Scientist: The target is the triphosphoribosyl-dephospho-CoA synthase CitG from Eubacteriales.

Target sequence: SRRIAELACRSLLYEVCTTPKPGLVDRRNSGSHKDMDCFTFMSSAASLWPYFQKCAQMGMETAQEPPKETFRRLRWAGKIAGYDMNQATNGVNTHKGALFSIGILCGALGRLPREKWKNVKVVLGECAAMTKGIVEHDFREVTEENAGTTGEKLYVKYGITGIRGQAEKGFPAVMEAGLPALERGLKKGLSLEQAGCATLLALMVSTVDTNLIGRSNRETQLQVTEEIKEILEKNPYPEEDMMEILDRAFISKNLSPGGSADLLAFTYFLYFLKEQ

Starting minibinder sequence: GEEQLRRFRRIRRYVRRFLRRLRRAKRRFYADLSDPEARREFAELLREFGQIADGIVTNKDLYRFFQANEEDRDAMDDFFGDLDEDLRLLRQQ

The two are predicted to dock like this:
């Protein structure tokens, strides 16, 4: 479980350090955020180490039980970790989505024999088994009148399932867009950072980023998706100057694709598992 | 066994008493957000709640004991559900 926790934290650190990322906190700037910087993210990642280790251990302890039992226990642990993260960052929400997604991955890895960790399909299948039915479970009784969170409001209004939908389907954005983009970039000779920047864009196109919608609206998110698609069609690995243009544009519009950044960290984690 | 079950029942009684204290402190805090003593008490009990919850979730058998009773499970889930908002309000002053 210590190795799993190490890779989880490494993934969060690699994500924040990947630069330039449009509208996001990175090594160059704080993007569209006024109350956090890369050091805030480092504090957050450090505070989450015990949580990721617990997720892996819970997976190990329940490997012979239904996957959903692992997930139920993880959810309590995730709420406690959210408290710890809140304290470590003085109330700044840095990794709430990653808490959920990376915690599930840690649990899935704990449930599986180490020989299976390089088999991405098996690992993501376990994540899906752990979270099967979570969209229906969490949103069953949510109405326009009682919706409180951004995710709940977007589900009621547009049917957007967000990270829950990704999880219960085995993170198809990561499997089909994120990891292929990262690996192809590396095979072309790009640095991990260069490949990671392009991977972020691929994830933005392949998902509906509820963090981005929350800072703007659905129409803007759709426009951004089409713009990114056009950029990637011309060059799937845009040069640094294009990435800097996107960053300035996102900042000017108060955009921050935090959901896609969380999936980039998830993608890095899978990559690290395959390379060990 | 029977000894473990007795221990779990004692823990459950302690947790139930603790949650009543926490709920009362929460109501006092929400009744007057500017009251520094109510704020301090709620913040401390909420921190203790996190420690208690961590102890339960870390022990697989104890966690299952709590999950088997709907009232105990729902009480814990209620406090988890409000946690983000509670922390936001505690920080405003």
């Amino acid at each position: 479980s210590r190795r799993i926790a190490e890779l989880a934290c490494r993934s969060l650190l690699y994500e924040v350090c990947t630069t330039p990322k449009p509208g996001l906190v990175d090594r160059r700037n704080s993007g569209s955020h006024k109350d956090m910087d890369c050091f805030t993210f480092m504090s957050s990642a450090a505070s989450l180490w015990p949580y990721f280790q617990k997720c892996a251990q819970m997976g190990m302890e329940t490997a012979q039980e239904p996957p959903k039992e692992t997930f139920r226990r993880l959810r309590w642990a995730g709420k406690i970790a959210g408290y710890d993260m809140n304290q470590a960052t003085n109330g700044v929400n840095t990794h709430k989505g990653a808490l959920f997604s990376i915690g599930i991955l840690c649990g899935a890895l704990g449930r599986l024999p180490r020989e299976k960790w390089k088999n991405v399909k098996v690992v993501l299948g376990e994540c899906a088994a752990m979270t099967k039915g979570i969209v229906e479970h969490d949103f069953r009784e949510v109405t326009e009148e009682n919706a409180g969170t951004t995710g709940e409001k977007l589900y009621v209004k547009y049917g957007i399932t967000g990270i829950r939908g990704q999880a219960e389907k085995g993170f198809p954005a990561v499997m089909e867009a994120g990891l292929p983009a990262l690996e192809r970039g590396l095979k072309k000779g790009l640095s991990l950072e260069q490949a990671g920047c392009a991977t972020l864009l691929a994830l933005m196109v392949s998902t509906v980023d509820t963090n981005l919608i929350g800072r703007s609206n659905r129409e803007t998110q759709l426009q951004v998706t089409e713009e990114i698609k056009e950029i990637l069609e011309k060059n799937p690995y845009p040069e640094e100057d294009m990435m800097e243009i996107l960053d300035r544009a996102f900042i000017s519009k108060n955009l921050s694709p935090g959901g896609s950044a969380d999936l980039l960290a998830f993608t890095y984690f899978l990559y690290f598992l395959k390379e060990q | 066994g029977e000894e473990q079950l007795r221990r779990f029942r004692r823990i459950r009684r302690y947790v139930r008493r603790f949650l009543r204290r926490l709920r009362r402190a929460k109501r006092r805090f929400y009744a007057d957000l500017s009251d520094p003593e109510a704020r301090r008490e709620f913040a401390e009990l909420l921190r203790e709640f996190g420690q208690i919850a961590d102890g339960i979730v870390t022990n697989k058998d104890l966690y299952r004991f709590f999950q088997a009773n709907e009232e105990d499970r729902d009480a814990m889930d209620d406090f988890f559900g409000d946690l983000d908002e509670d922390l936001r309000l505690l920080r405003q002053q």

Colleague: The structures and outcomes discussed here all come from a computational model, and none has been verified by measurement.

Scientist: The first trial is D61P, in the binder's third helix, where Asp61 has no lasting contact with the target. What happens?

Colleague: It ranks worse, so the starting sequence remains the working design. Pro61 makes no steady contact either, but the binder's Thr58 and Tyr63 lose backbone-mediated hydrogen bonds to the target's Arg73 and Arg72, respectively, while Thr58 gains contact with the target's Lys54. Proline restricts the backbone and lacks an amide hydrogen, so it may disturb how its neighbors are presented.

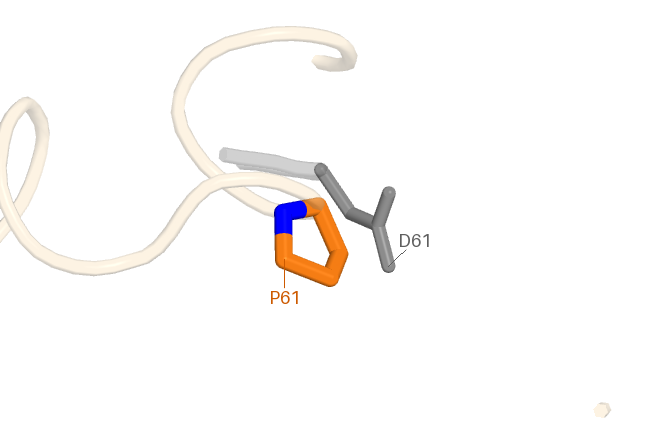
D61P, with no target residue near enough to draw; close-ups show the old side chain in gray, the new in orange and target residues in blue. The close-ups each come from a single predicted structure, whose polar contacts are dashed; only those that persist from model to model count as bonds in the text.

Scientist: What about L87G? The binder's Leu87, in helix 4, rests against the target's Tyr83 and Asn86.

Colleague: Predicted binding is greatly reduced, and leucine stays. Gly87 only grazes the target's Tyr83 and Gln87, and the binder shifts. Its Arg47, Asp54 and Val57 lose their packing against the target's Tyr83, Ile80 and Arg73, respectively. The leucine probably anchors this end of the interface, and glycine may also loosen the helix.

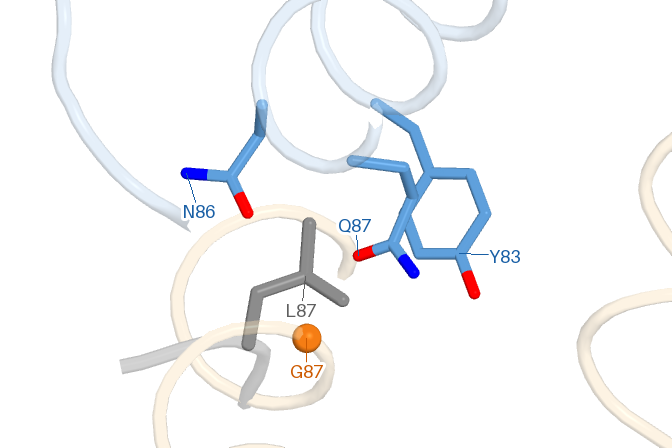
L87G with the target's Tyr83, Asn86 and Gln87.

Scientist: Take A53K/N59F/D84E. The binder's Ala53 in helix 2 touches the target's Ile80, its loop residue Asn59 brushes the target's Arg73, and its Asp84 in helix 4 forms a salt bridge with the target's Lys96.

Colleague: That combination ranks far worse and is dropped. The model cannot place the binder with confidence, so there are no new contacts to interpret. A long, charged lysine may fit poorly where alanine met a hydrophobic side chain, but any of the substitutions could be responsible.

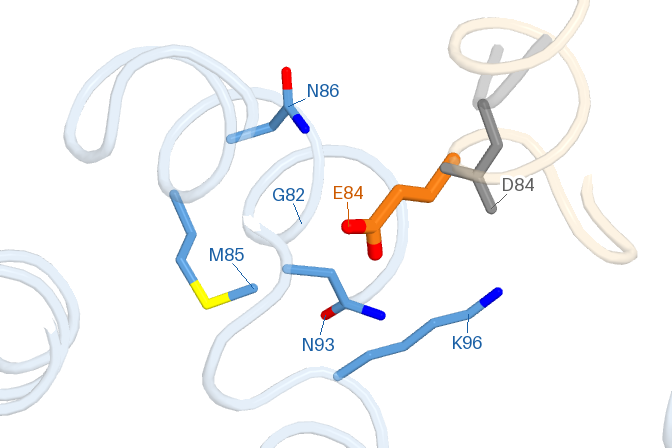
D84E with the target's Gly82, Met85, Asn86, Asn93 and Lys96.

Scientist: How does R64K fare? Arg64, in the binder's helix 3, makes a salt bridge with Glu65 in a target loop.

Colleague: Predicted binding is essentially unchanged, and the working design keeps arginine. Lys64 forms the same salt bridge, which suggests that either long, positive side chain can serve.

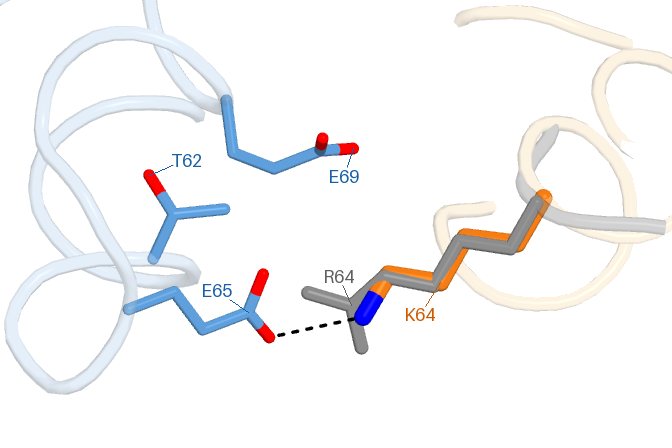
R64K with the target's Thr62, Glu65 and Glu69.

Scientist: Now F80L, in helix 4. The binder's Phe80 lies against the target's Trp76, Lys79 and Ile80.

Colleague: This is superior by the score and becomes the working design. Leu80 keeps the contacts with Trp76 and Lys79 but gives up the target's Ile80. The binder's Leu83 now reaches Lys79, while its Tyr63 loses the hydrogen bond to the target's Arg72 backbone. A smaller hydrophobic side chain may let the helix settle more comfortably, though the contacts alone don't explain the gain.

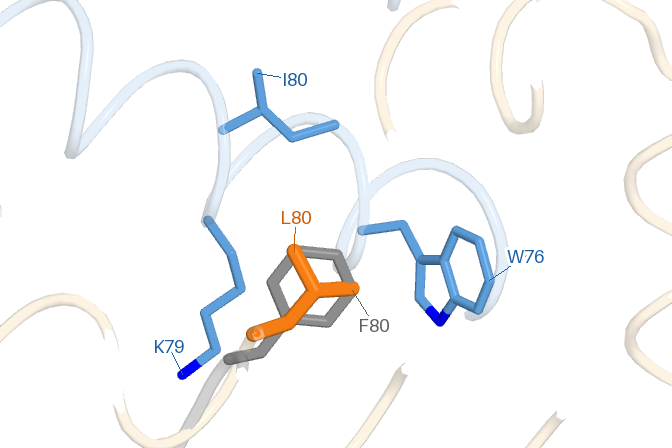
F80L with the target's Trp76, Lys79 and Ile80.

Scientist: And G50I? Gly50, in the binder's helix 2, has only glancing contact with the target's Ile80.

Colleague: Predicted binding is improved, and the substitution is carried forward. Ile50 sits against the target's Tyr83. It probably covers aromatic surface that glycine could not reach, and replacing glycine may also steady the helix.

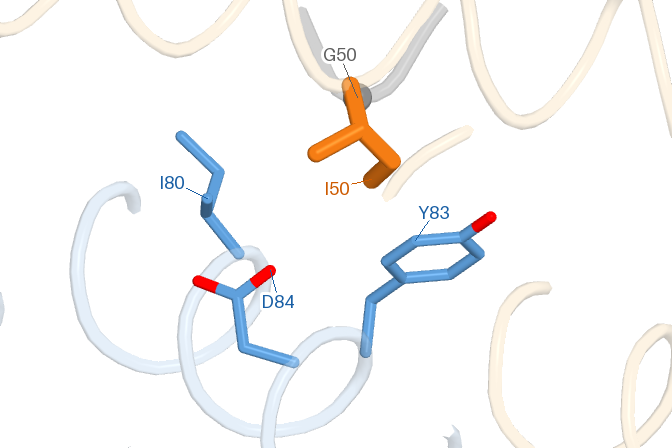
G50I with the target's Ile80, Tyr83 and Asp84.

Scientist: What does D32N do? Asp32 is in a binder loop and makes no consistent contact with the target.

Colleague: It ranks about the same and is not adopted. Asn32 also stays out of the interface, so removing this charge appears to matter little.

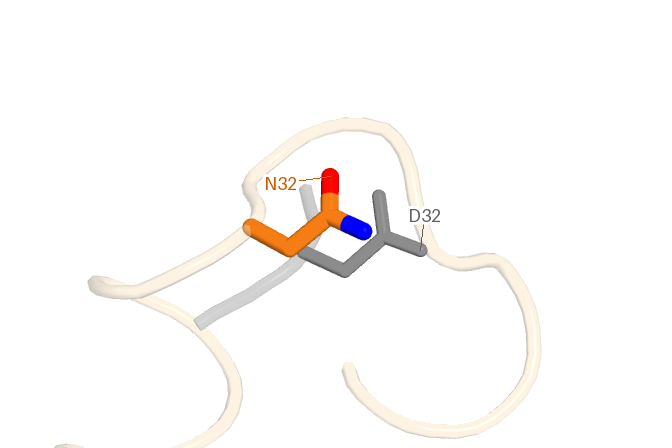
D32N, with no target residue near enough to draw.

Scientist: Consider M76F. The binder's Met76, in helix 4, leans on the target's Trp76.

Colleague: It is expected neither to help nor to hurt, so methionine stays for this trial. Phe76 touches the same tryptophan. An aromatic ring apparently offers no advantage over a flexible hydrophobic chain here.

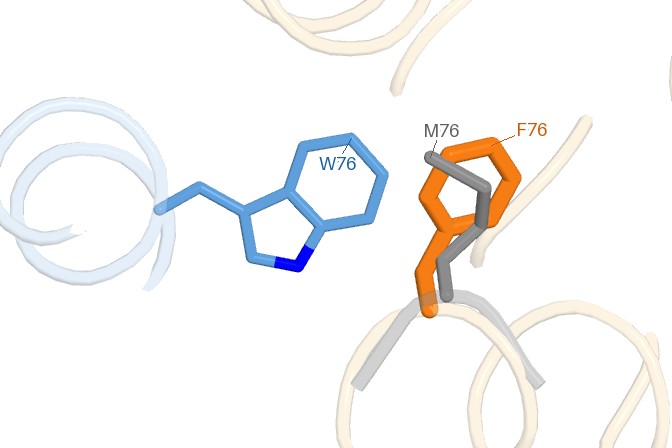
M76F with the target's Trp76.

Scientist: What about R73Y/M76I/R91H, all in the binder's helix 4? Arg73 has no stable target contact, and Met76 touches the target's Trp76. Arg91 hydrogen-bonds to the side chain and backbone of the target's Asn86 and lies against its loop residues Asn90 and Gly91.

Colleague: The set ranks better, and all three substitutions enter the working design. Tyr73 nestles against the target's Arg72 and Trp76 and hydrogen-bonds to the tryptophan, which Ile76 also touches. His91 keeps the arginine's contacts except the backbone hydrogen bond. Elsewhere, the binder's Gln67 gains a hydrogen bond to the target's Glu69, and its Asp77 gains packing against Trp76 as its Ile56 loses it. Tyrosine is a plausible contributor, since it offers both a ring and a hydroxyl group, but this trial cannot apportion the credit.

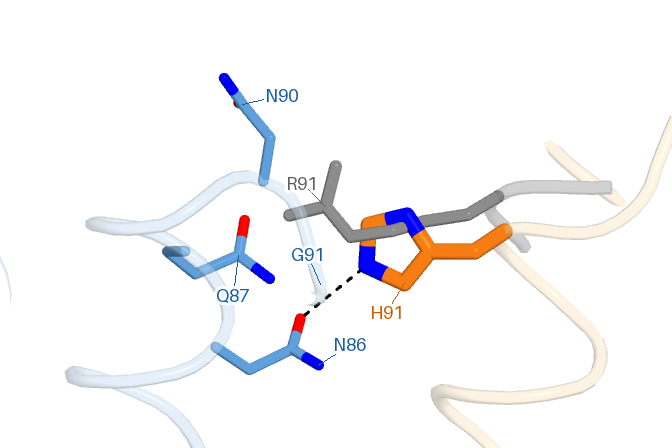
R91H with the target's Asn86, Gln87, Asn90 and Gly91.

Scientist: Then G81R. Gly81, in the binder's helix 4, just skims the target's Lys79.

Colleague: The two are about level by the score, and glycine is retained. Arg81 finds no steady partner, and the binder's Leu83 trades the target's Lys79 for Tyr83. The arginine probably extends into solvent and adds little.

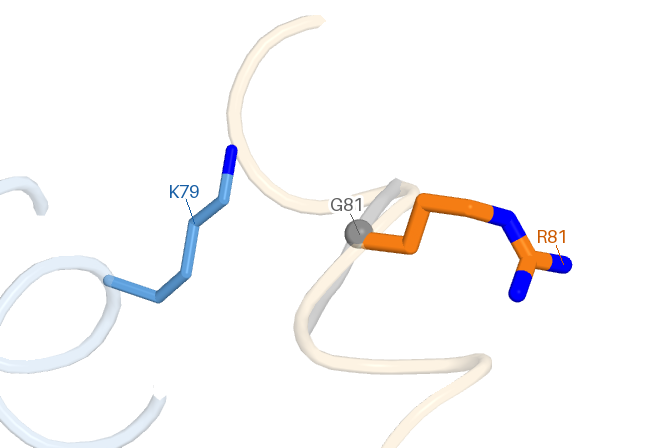
G81R with the target's Lys79.

Scientist: How about I76L? The binder's Ile76 sits against the target's Trp76.

Colleague: Predicted binding is about unchanged, so isoleucine stays. Leu76 makes the same contact, suggesting that the position of the branch is unimportant.

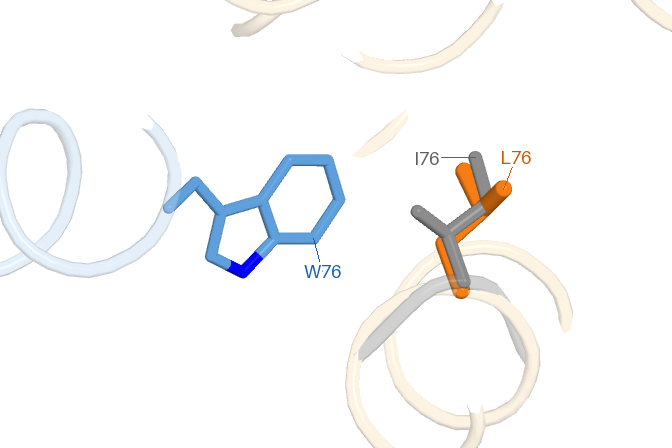
I76L with the target's Trp76.

Scientist: What happens with A53N, where the binder's helix 2 meets the target's Ile80 through Ala53?

Colleague: It is expected to hurt badly and is discarded. Asn53 still touches Ile80. The binder's Val57 gains contact with the target's Ala77, and its Asp77 loses packing against the target's Trp76. Those changes alone hardly explain so large a drop. A bigger, polar group may be costly to bury against isoleucine, and asparagine suits helices less than alanine does. That would also fit the earlier result with Lys53, although lysine was never tried alone.

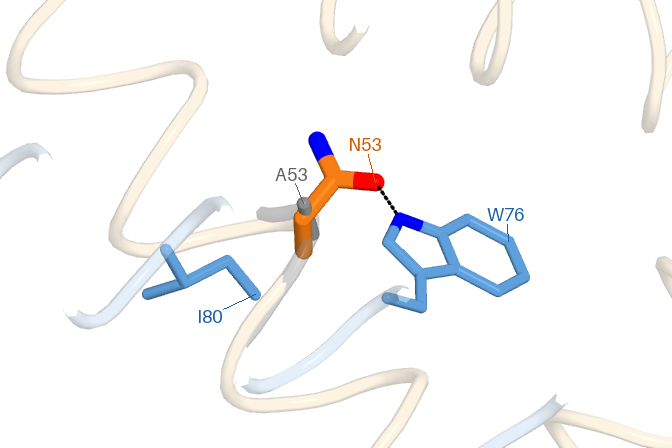
A53N with the target's Trp76 and Ile80.

Scientist: Take V57L/Y63F/Y73E. The binder's Val57 in helix 2 touches the target's Met58, Arg73 and Trp76, with a backbone hydrogen bond to Arg73. Its Tyr63 in helix 3 touches the same arginine and tryptophan. Its Tyr73 lies against the target's Arg72 and Trp76 and hydrogen-bonds to the latter.

Colleague: The combination is inferior by the score, and the working design stands. Leu57 keeps valine's packing and adds the target's Ala77, but loses the hydrogen bond. Phe63 keeps both partners. Glu73 forms a salt bridge with Arg72 but leaves Trp76. Elsewhere, the binder's Ala53 loses the target's Ile80, its Thr58 and Lys60 lose their contacts with the target's Arg73, and its Ile56 and Asp84 gain packing against the target's Trp76 and Lys96, respectively. Leucine may nudge helix 2 out of place, or the salt bridge may be a poor trade for tyrosine's contacts. The effects can't be separated.

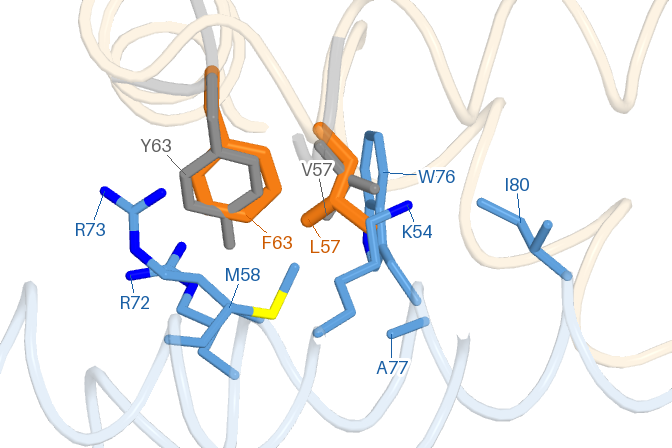
V57L/Y63F with the target's Lys54, Met58, Arg72, Arg73, Trp76, Ala77 and Ile80.

Scientist: And I76V, which shortens the binder side chain resting on the target's Trp76?

Colleague: It ranks about the same, and isoleucine is kept. Val76 still reaches the tryptophan. With the other variants here, that suggests the position accepts hydrophobic side chains of quite different sizes.

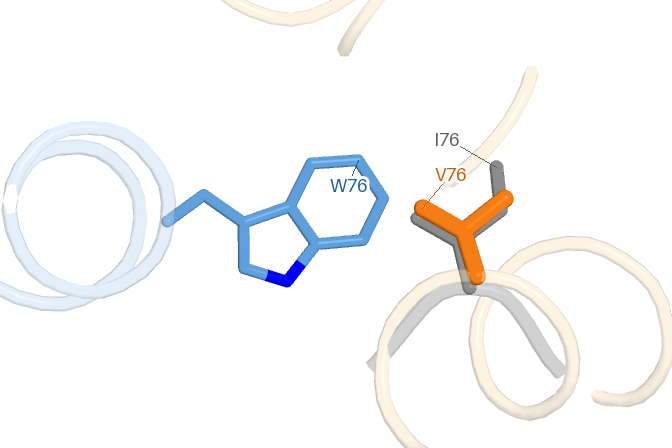
I76V with the target's Trp76.

Scientist: What about N59E/I76V/L83E? The binder's loop residue Asn59 lightly touches the target's Arg73. In helix 4, its Ile76 and Leu83 lie against the target's Trp76 and Lys79, respectively.

Colleague: Predicted binding is reduced, and none is carried forward. Each new residue keeps its predecessor's contact, and the binder's Leu46 gains one with the target's Tyr83. Neither glutamate forms a salt bridge, despite the positive residues nearby. Since I76V alone makes little difference, one or both glutamates are the likelier cause, perhaps by bringing uncompensated charge to the interface.

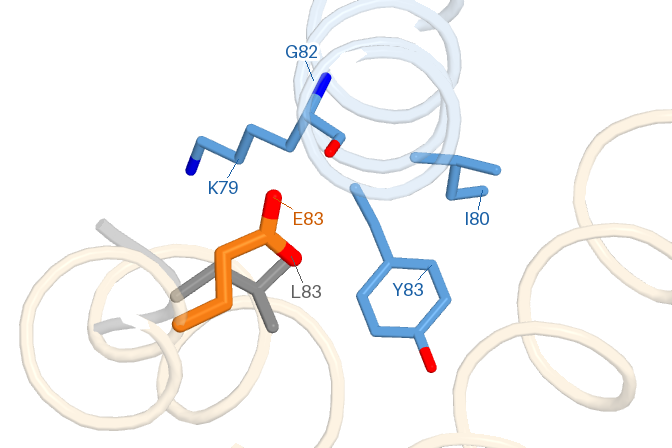
L83E with the target's Lys79, Ile80, Gly82 and Tyr83.

Scientist: Which design is best overall?

Colleague: The one carrying G50I/R73Y/M76I/F80L/R91H. It ranks far better than the start, and its interface is predicted with confidence.

Its sequence: GEEQLRRFRRIRRYVRRFLRRLRRAKRRFYADLSDPEARREFAELLREFIQIADGIVTNKDLYRFFQANEEDYDAIDDFLGDLDEDLRLLHQQ

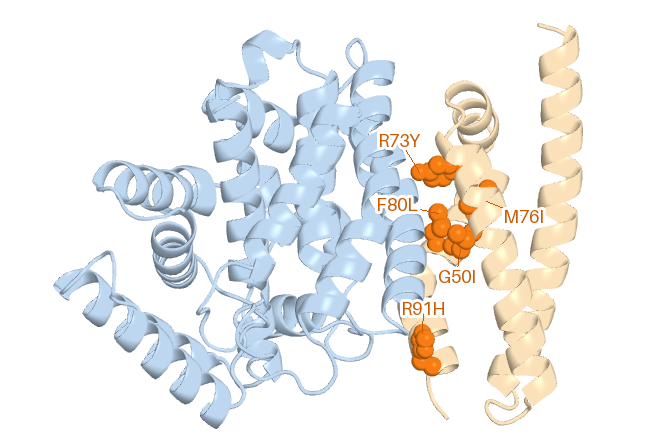
The final complex, with the target in pale blue, the binder in pale orange and the side chains that differ from the start as orange spheres.

Scientist: So what does this target want from a binder?

Colleague: The predictions favor hydrophobic coverage of the target helix bearing Trp76, Ile80 and Tyr83. On the binder, that means a small Ala53 against Ile80, Ile50 against Ile80 and Tyr83, and Leu87 against Tyr83 and Asn86. The binder's Val57, Tyr63, Tyr73 and Leu80 gather around the target's Trp76, with leucine favored over phenylalanine at position 80. Binder position 76 accepts every hydrophobic residue tried.

Polar contacts border this core. The binder's Asp54 and Asp84 pair with the target's Lys54 and Lys96, and its Lys60 and Arg64 with the target's Glu65, with lysine serving equally at position 64. The binder's Gln67, Asp77 and His91 hydrogen-bond to the target's Glu69, Trp76 and Asn86, respectively, though none is tested alone.

The predictions argue against glycine at binder position 87, a larger polar residue at 53 and proline at 61. Less certainly, because they appear only in combinations, they disfavor glutamate at 59, 73 or 83, even beside the target's positive charges.